Student: The target is desulfoferrodoxin, an iron protein that detoxifies superoxide.

Its sequence is: MSEKSLFCGINKPADPANMTESEKKHTPVIECPDSVKAGEPFTVKINVGGISHVMEETHHIQWIELYSGDNFNARFDLTPVFTKPEVSITLVKGGKHNKATLRATERCNVHGQWEAVKEITVTE

The starting minibinder is: GYRVDNFPIEVRRFDRRERRRLRRIARRVFRRLARAKGFPGARPAIEIESLERDENGRLWAFLRVPYYIDSDDDSASVDRDELRRAVQREVAA

This is the structural model for those sequences.
Amino acid sequence: MSEKSLFCGINKPADPANMTESEKKHTPVIECPDSVKAGEPFTVKINVGGISHVMEETHHIQWIELYSGDNFNARFDLTPVFTKPEVSITLVKGGKHNKATLRATERCNVHGQWEAVKEITVTE
Amino acid sequence: GYRVDNFPIEVRRFDRRERRRLRRIARRVFRRLARAKGFPGARPAIEIESLERDENGRLWAFLRVPYYIDSDDDSASVDRDELRRAVQREVAA
């Protein structure tokens, strides 16, 4: 029986509490404060993933993107061999929102596109 | 604000004619969904970033669809998964 292609759709762990090793390598991990003050800069670090993914010419993470809700924040194009799939960016959130959902997406050239989210609180 | 939807679409072949067809379908579907969401003026770019063959021999086009809307509401958008499914249906037709 053929397995579902990892290129089909956007991948997520089947059970986030019990990830396989492959899921840990591909699911982005978003590190940032759980609560931030509107108008004050904060750092978001994104690792792919909980187990660091290889960066070989034939098998690597090609890019990582970060979104706030549906707002695009940044894209990091990674080169194989000479990078690790670990990026950081400074964000500032406006005061109109009590919360924000950070969404990180990434694409492995062998194992498709993967995604994770983290909800944070934005205080005034 | 600036929005980007990126997603895979399964295609039957990848040549110049099919690339034009895919872009035409994606733009048409985007505009329909954007109008339904209240953004009739949104103009997408349709970028085909890569074509990949999976282990079963199926072909996948990876699309990136940037667009701008005049809204500071983080949830105001053309939904990525809705766009992907609608484009996939028309490409398969």

Where does it sit?

Tutor: Against the target's strands around Tyr67, Phe72 and Arg107, and its loop around Phe7. The binder's first strand pairs backbone to backbone with target Phe72. Every structure, gain, loss and tie here is computed rather than measured.

Student: Assume Trp60→Ser + Asp74→Thr in the binder. Third-strand Trp60 rests on target Phe7 and Cys8; loop residue Asp74 shares a backbone hydrogen bond with target Asp70. Is binding predicted to drop?

Tutor: Yes, it is predicted to drop. No reliable complex emerges. Losing aromatic packing may hurt, but either mutation could be responsible.

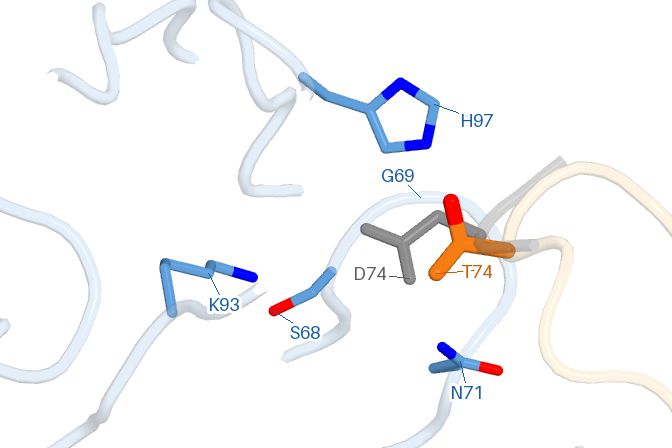
Asp74→Thr near target Ser68 and Lys93, with the old side chain gray, the new orange and target residues blue. Here and below, any dashes link polar atoms that lie close in one sampled model; the discussion ignores those that don't recur across predictions.

Student: Tell me if Gly1→Leu + Val4→Leu compromises binding. In the first strand, Gly1 grazes target Asn71, and Val4 lies against target Tyr67 and Phe72.

Tutor: Yes, predicted binding is compromised. The binder's placement is uncertain, though leucine may fit that aromatic patch poorly.

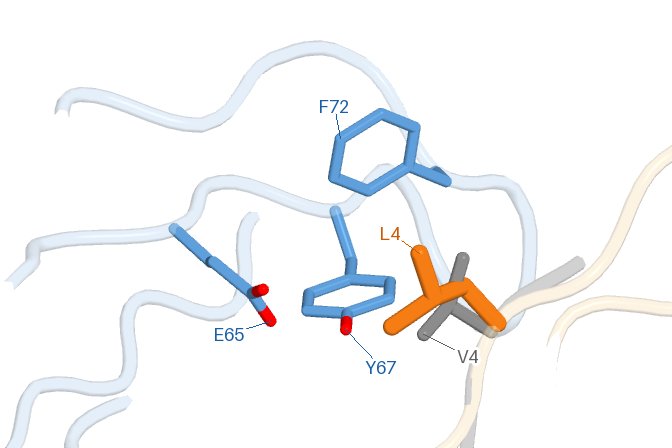
Val4→Leu beside target Tyr67 and Phe72.

Student: Should I prioritize Arg3→Ile + Asp74→Val? First-strand Arg3 touches target Asp70 and hydrogen-bonds to target Asn71, beside Asp74's backbone link.

Tutor: No, expected binding falls. The new contacts are unresolved, but greasy side chains may suit this polar turn badly.

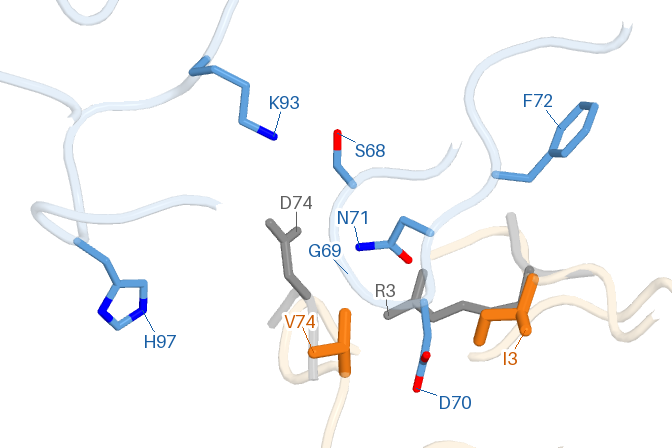
Arg3→Ile + Asp74→Val around target Asp70 and Asn71.

Student: Give a verdict on Gly1→Tyr + Val4→Leu, again by target Asn71 and the aromatic patch: tighter, looser or the same?

Tutor: Looser, by prediction, with no dependable placement. The recurring leucine is a suspect, although it isn't isolated.

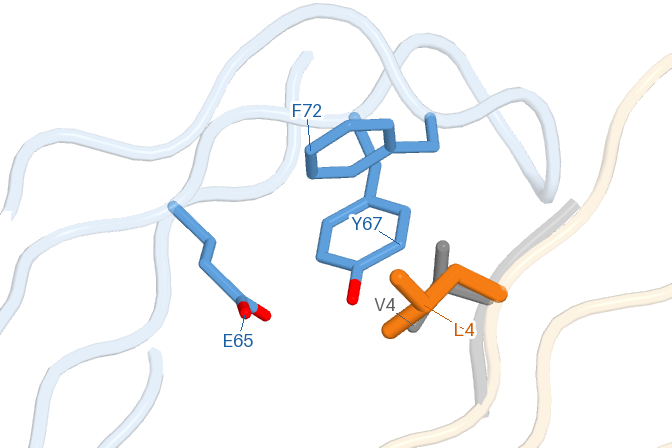
Val4→Leu with target Glu65, Tyr67 and Phe72.

Student: Suppose we introduce Glu52→Ile + Phe62→Tyr, in the second and third strands. Both old residues meet target Phe7 and Arg107, with Glu52 salt-bridging the arginine. Does predicted binding drop?

Tutor: No, it is predicted to stay level. Both positions keep their packing, while that bridge and binder Asn6's hydrogen bond to target Tyr67 disappear. The packing may matter more.

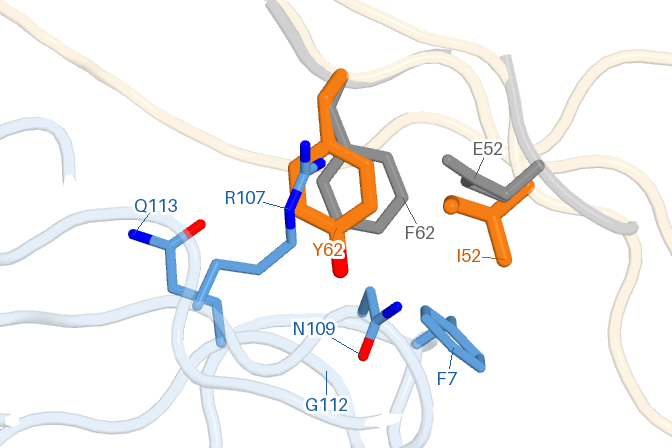
Glu52→Ile + Phe62→Tyr near target Phe7 and Arg107.

Student: Does Val4→Leu + Asp54→Met compromise binding? Val4 sits on the aromatic patch; second-strand Asp54 hydrogen-bonds to target Ser5 and touches target Phe7.

Tutor: Yes, modelled binding weakens, and no clear arrangement emerges. Leucine's shape or the loss of aspartate's hydrogen bond could explain it.

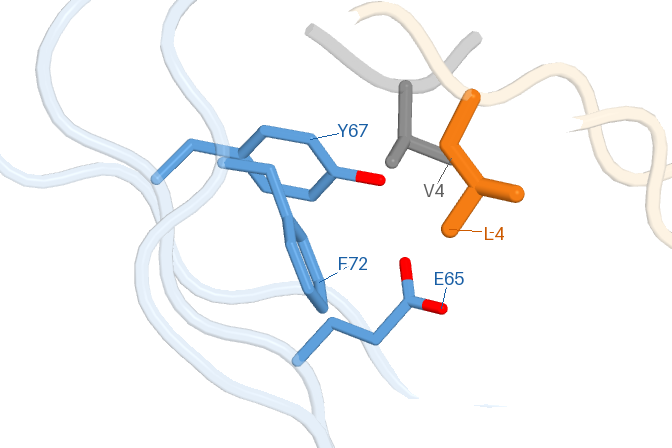
Val4→Leu next to target Tyr67 and Phe72.

Student: Is Trp60→Phe worth prioritizing, changing the ring on target Phe7 and Cys8?

Tutor: Not particularly; predicted binding is about unchanged. Phenylalanine keeps those contacts and adds target Ser5, so a smaller ring seems sufficient.

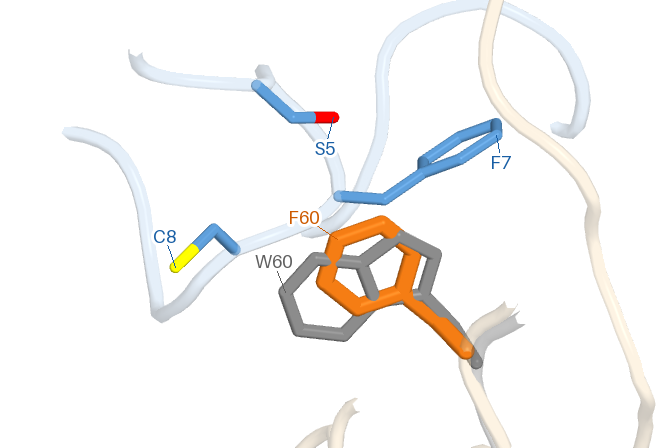
Trp60→Phe beside target Ser5, Phe7 and Cys8.

Student: Your verdict on Val4→Met + Glu52→Val, replacing the aromatic patch's valine and the glutamate bridging to target Arg107?

Tutor: About the same, as computed. Met4 keeps the packing and adds a backbone hydrogen bond with target Tyr67. Val52 stays on target Phe7, while binder Glu49 picks up target Arg107 and Trp63. Binder Asn6 and Arg64 lose their links to target Tyr67 and Glu65, respectively, so the changes may cancel. Since flexible methionine fits, any trouble with leucine probably concerns shape more than size.

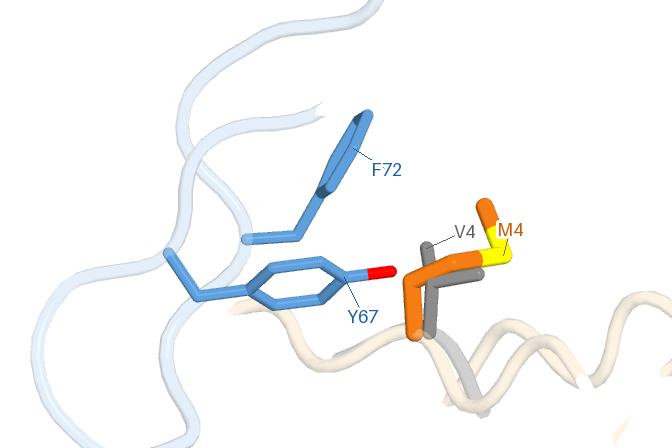
Val4→Met beside target Tyr67 and Phe72.

Student: Assume Asp54→Trp alone, where aspartate meets target Ser5 and Phe7. Is a drop predicted?

Tutor: Yes, a drop is predicted, with no trustworthy placement. Presumably the spot favors a small hydrogen-bonding group over a bulky ring.

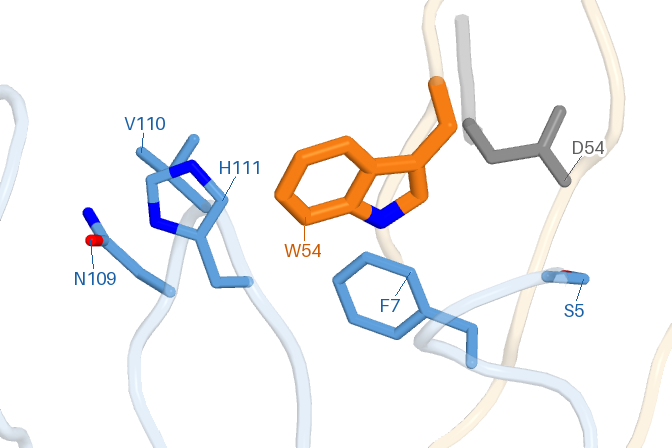
Asp54→Trp near target Ser5, Phe7 and His111.

Student: Tell me whether Phe7→Asn + Arg80→Phe hurts. The binder's own Phe7, in its first strand, brushes target Ile10 and Gln113. Helical Arg80 touches target Ile10 and bridges to target Glu115, near the target's positive Arg103.

Tutor: No, predicted binding is intact. Asn7 makes no lasting contact, and Phe80 retains target Ile10. Binder Trp60 and Arg64 gain packing against target Ser5 and Arg75, respectively. Relieved repulsion may offset the lost bridge.

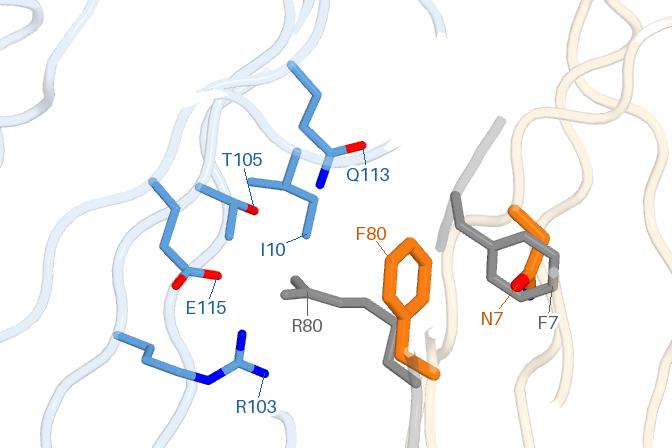
Binder Phe7→Asn + Arg80→Phe around target Ile10, Arg103 and Glu115.

Student: Should I prioritize Arg53→Glu + Asp72→Glu? Second-strand Arg53 skims target Phe7; loop residue Asp72 salt-bridges target Lys96.

Tutor: No, expected binding falls. Without a credible complex, the charge reversal and the longer acid both remain possible causes.

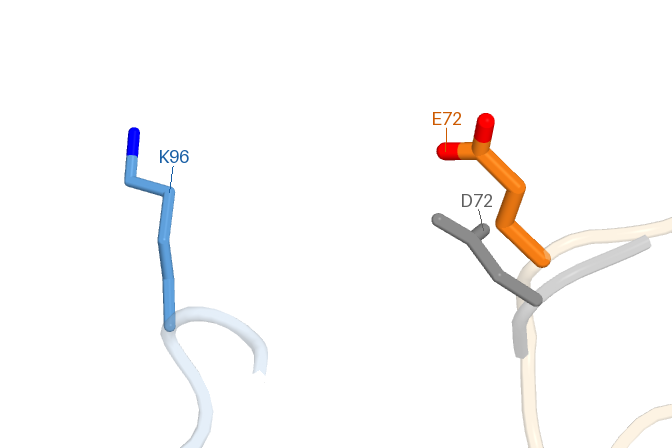
Asp72→Glu near target Lys96.

Student: Tighter, looser or the same for Gly1→Ser, where glycine hardly reaches target Asn71?

Tutor: About the same in prediction, so the start remains the best design so far. Serine is equally peripheral, which may be why. Binder Asp74 gains a bridge to target Lys93, while binder Asn6 loses its bond to target Tyr67.

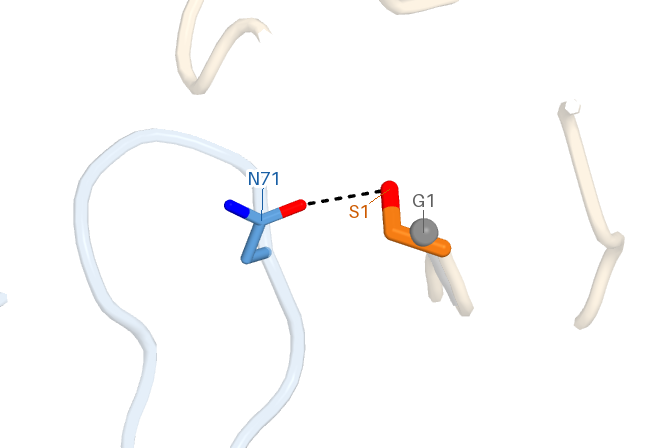
Gly1→Ser near target Asn71.

Student: Assume Pro8→Ala. This first-strand proline presses against target Phe7 and Gly9. Is binding predicted to drop?

Tutor: No, it is predicted to rise greatly, making this the best design so far. Ala8 only grazes target Phe7, while binder Trp60 gains target Ser5 and binder Arg64 settles against target Arg75. Those gains also appear in a neutral step, so they hardly explain it. Perhaps removing proline's backbone constraint lets the strand sit better.

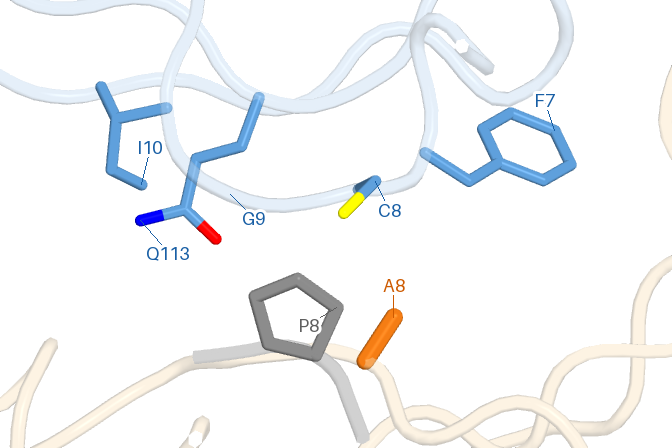
Pro8→Ala beside target Phe7 and Gly9.

Student: With Ala8 carried forward, does Arg3→Gly + Arg53→Glu compromise binding? Arg3 engages target Asp70 and Asn71; Arg53 brushes target Phe7.

Tutor: Yes, predicted binding suffers severely. Gly3 scarcely reaches target Asp70, and binder Asp74 loses its backbone bond there. Glu53 still skims target Phe7. Losing Arg3 is a plausible cause, but Glu53 features in both this and an earlier losing step.

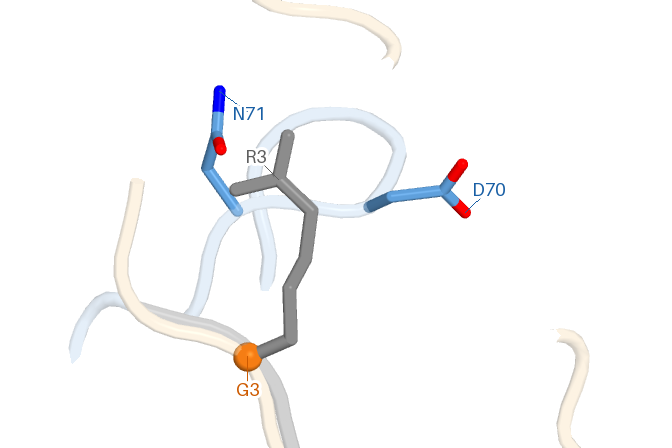
Arg3→Gly near target Asp70 and Asn71.

Student: Should I prioritize Phe62→Tyr alone, at the ring touching target Phe7 and Arg107?

Tutor: No, computed binding falls. Tyrosine keeps those contacts, but binder Arg64 loses its packing with target Arg75. The earlier tie includes Ile52 and Pro8, so tolerance of the hydroxyl may depend on context.

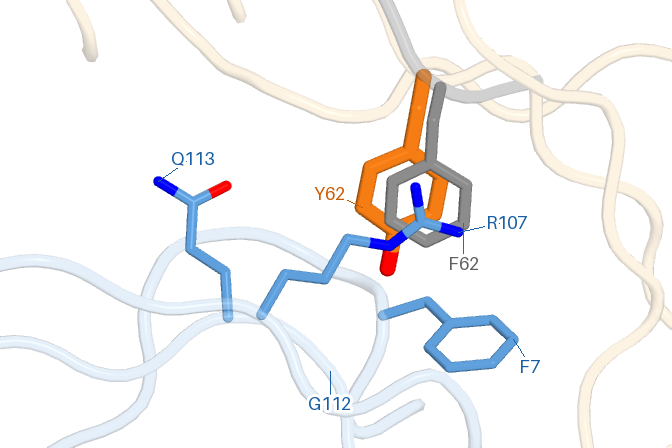
Phe62→Tyr beside target Phe7 and Arg107.

Student: Give a verdict on Tyr2→Lys + Ala45→Arg. First-strand Tyr2 pairs with target Phe72's backbone; loop residue Ala45 has no persistent target contact.

Tutor: Tighter, by prediction, and both join Ala8 in the best design so far. Lys2 keeps the backbone bond and adds packing against target Phe72, while Arg45 finds no stable partner. Lysine's long chain may suit the ring, or added positive charge may help; neither mutation can take sole credit.

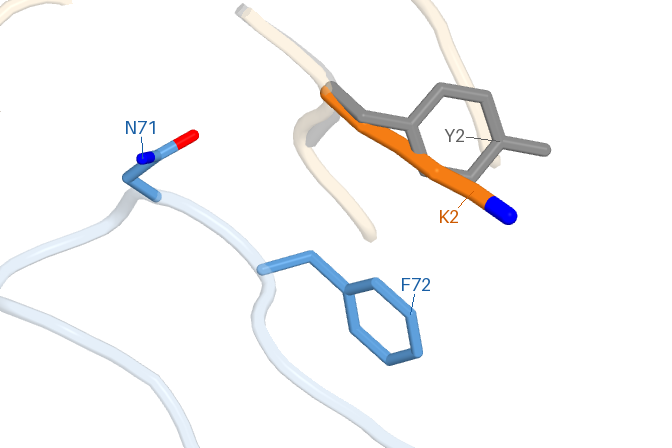
Tyr2→Lys beside target Asn71 and Phe72.

Student: Suppose Glu52→Arg is added, where glutamate now just rests against target Phe7. Does predicted binding drop?

Tutor: No, it is predicted to stay level, so Glu52 stays. Arginine keeps that contact and reaches target Asn109, hydrogen-bonding to its backbone. Charge seems to matter little here.

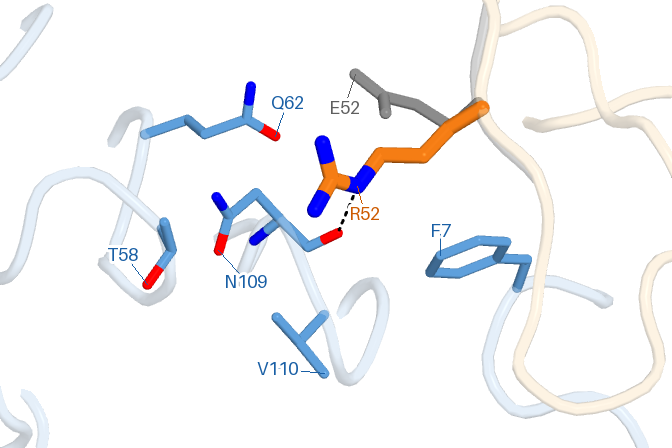
Glu52→Arg near target Phe7 and Asn109.

Student: Which design comes out best overall?

Tutor: The one carrying Tyr2→Lys + Pro8→Ala + Ala45→Arg, predicted to bind far better than the start, with a confidently modelled interface.

Its sequence is: GKRVDNFAIEVRRFDRRERRRLRRIARRVFRRLARAKGFPGARPRIEIESLERDENGRLWAFLRVPYYIDSDDDSASVDRDELRRAVQREVAA

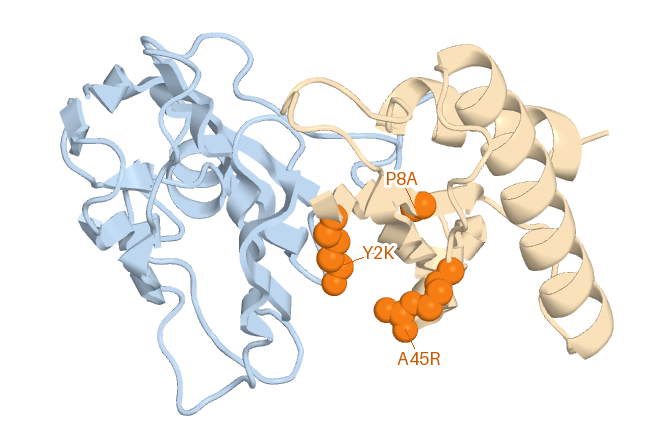
The final complex, with the target pale blue, the binder pale orange and side chains differing from the start as orange spheres.

Student: What does this target want from a binder?

Tutor: The predictions favor a first strand paired with target Phe72, with alanine rather than proline at binder position 8, and Lys2 together with Arg45. They favor keeping binder Arg3 and Asp74 at the target's Asp70 turn, and valine, or perhaps methionine, at binder position 4 against the aromatic patch.

Around target Phe7, they favor an aromatic ring at binder position 60, phenylalanine at 62 and small, polar aspartate at 54, while 52 tolerates variety. They argue against bulk at 54 and, less certainly because these come only in pairs, against Leu4, Ser60, Glu53 or removing Arg3 from the binder.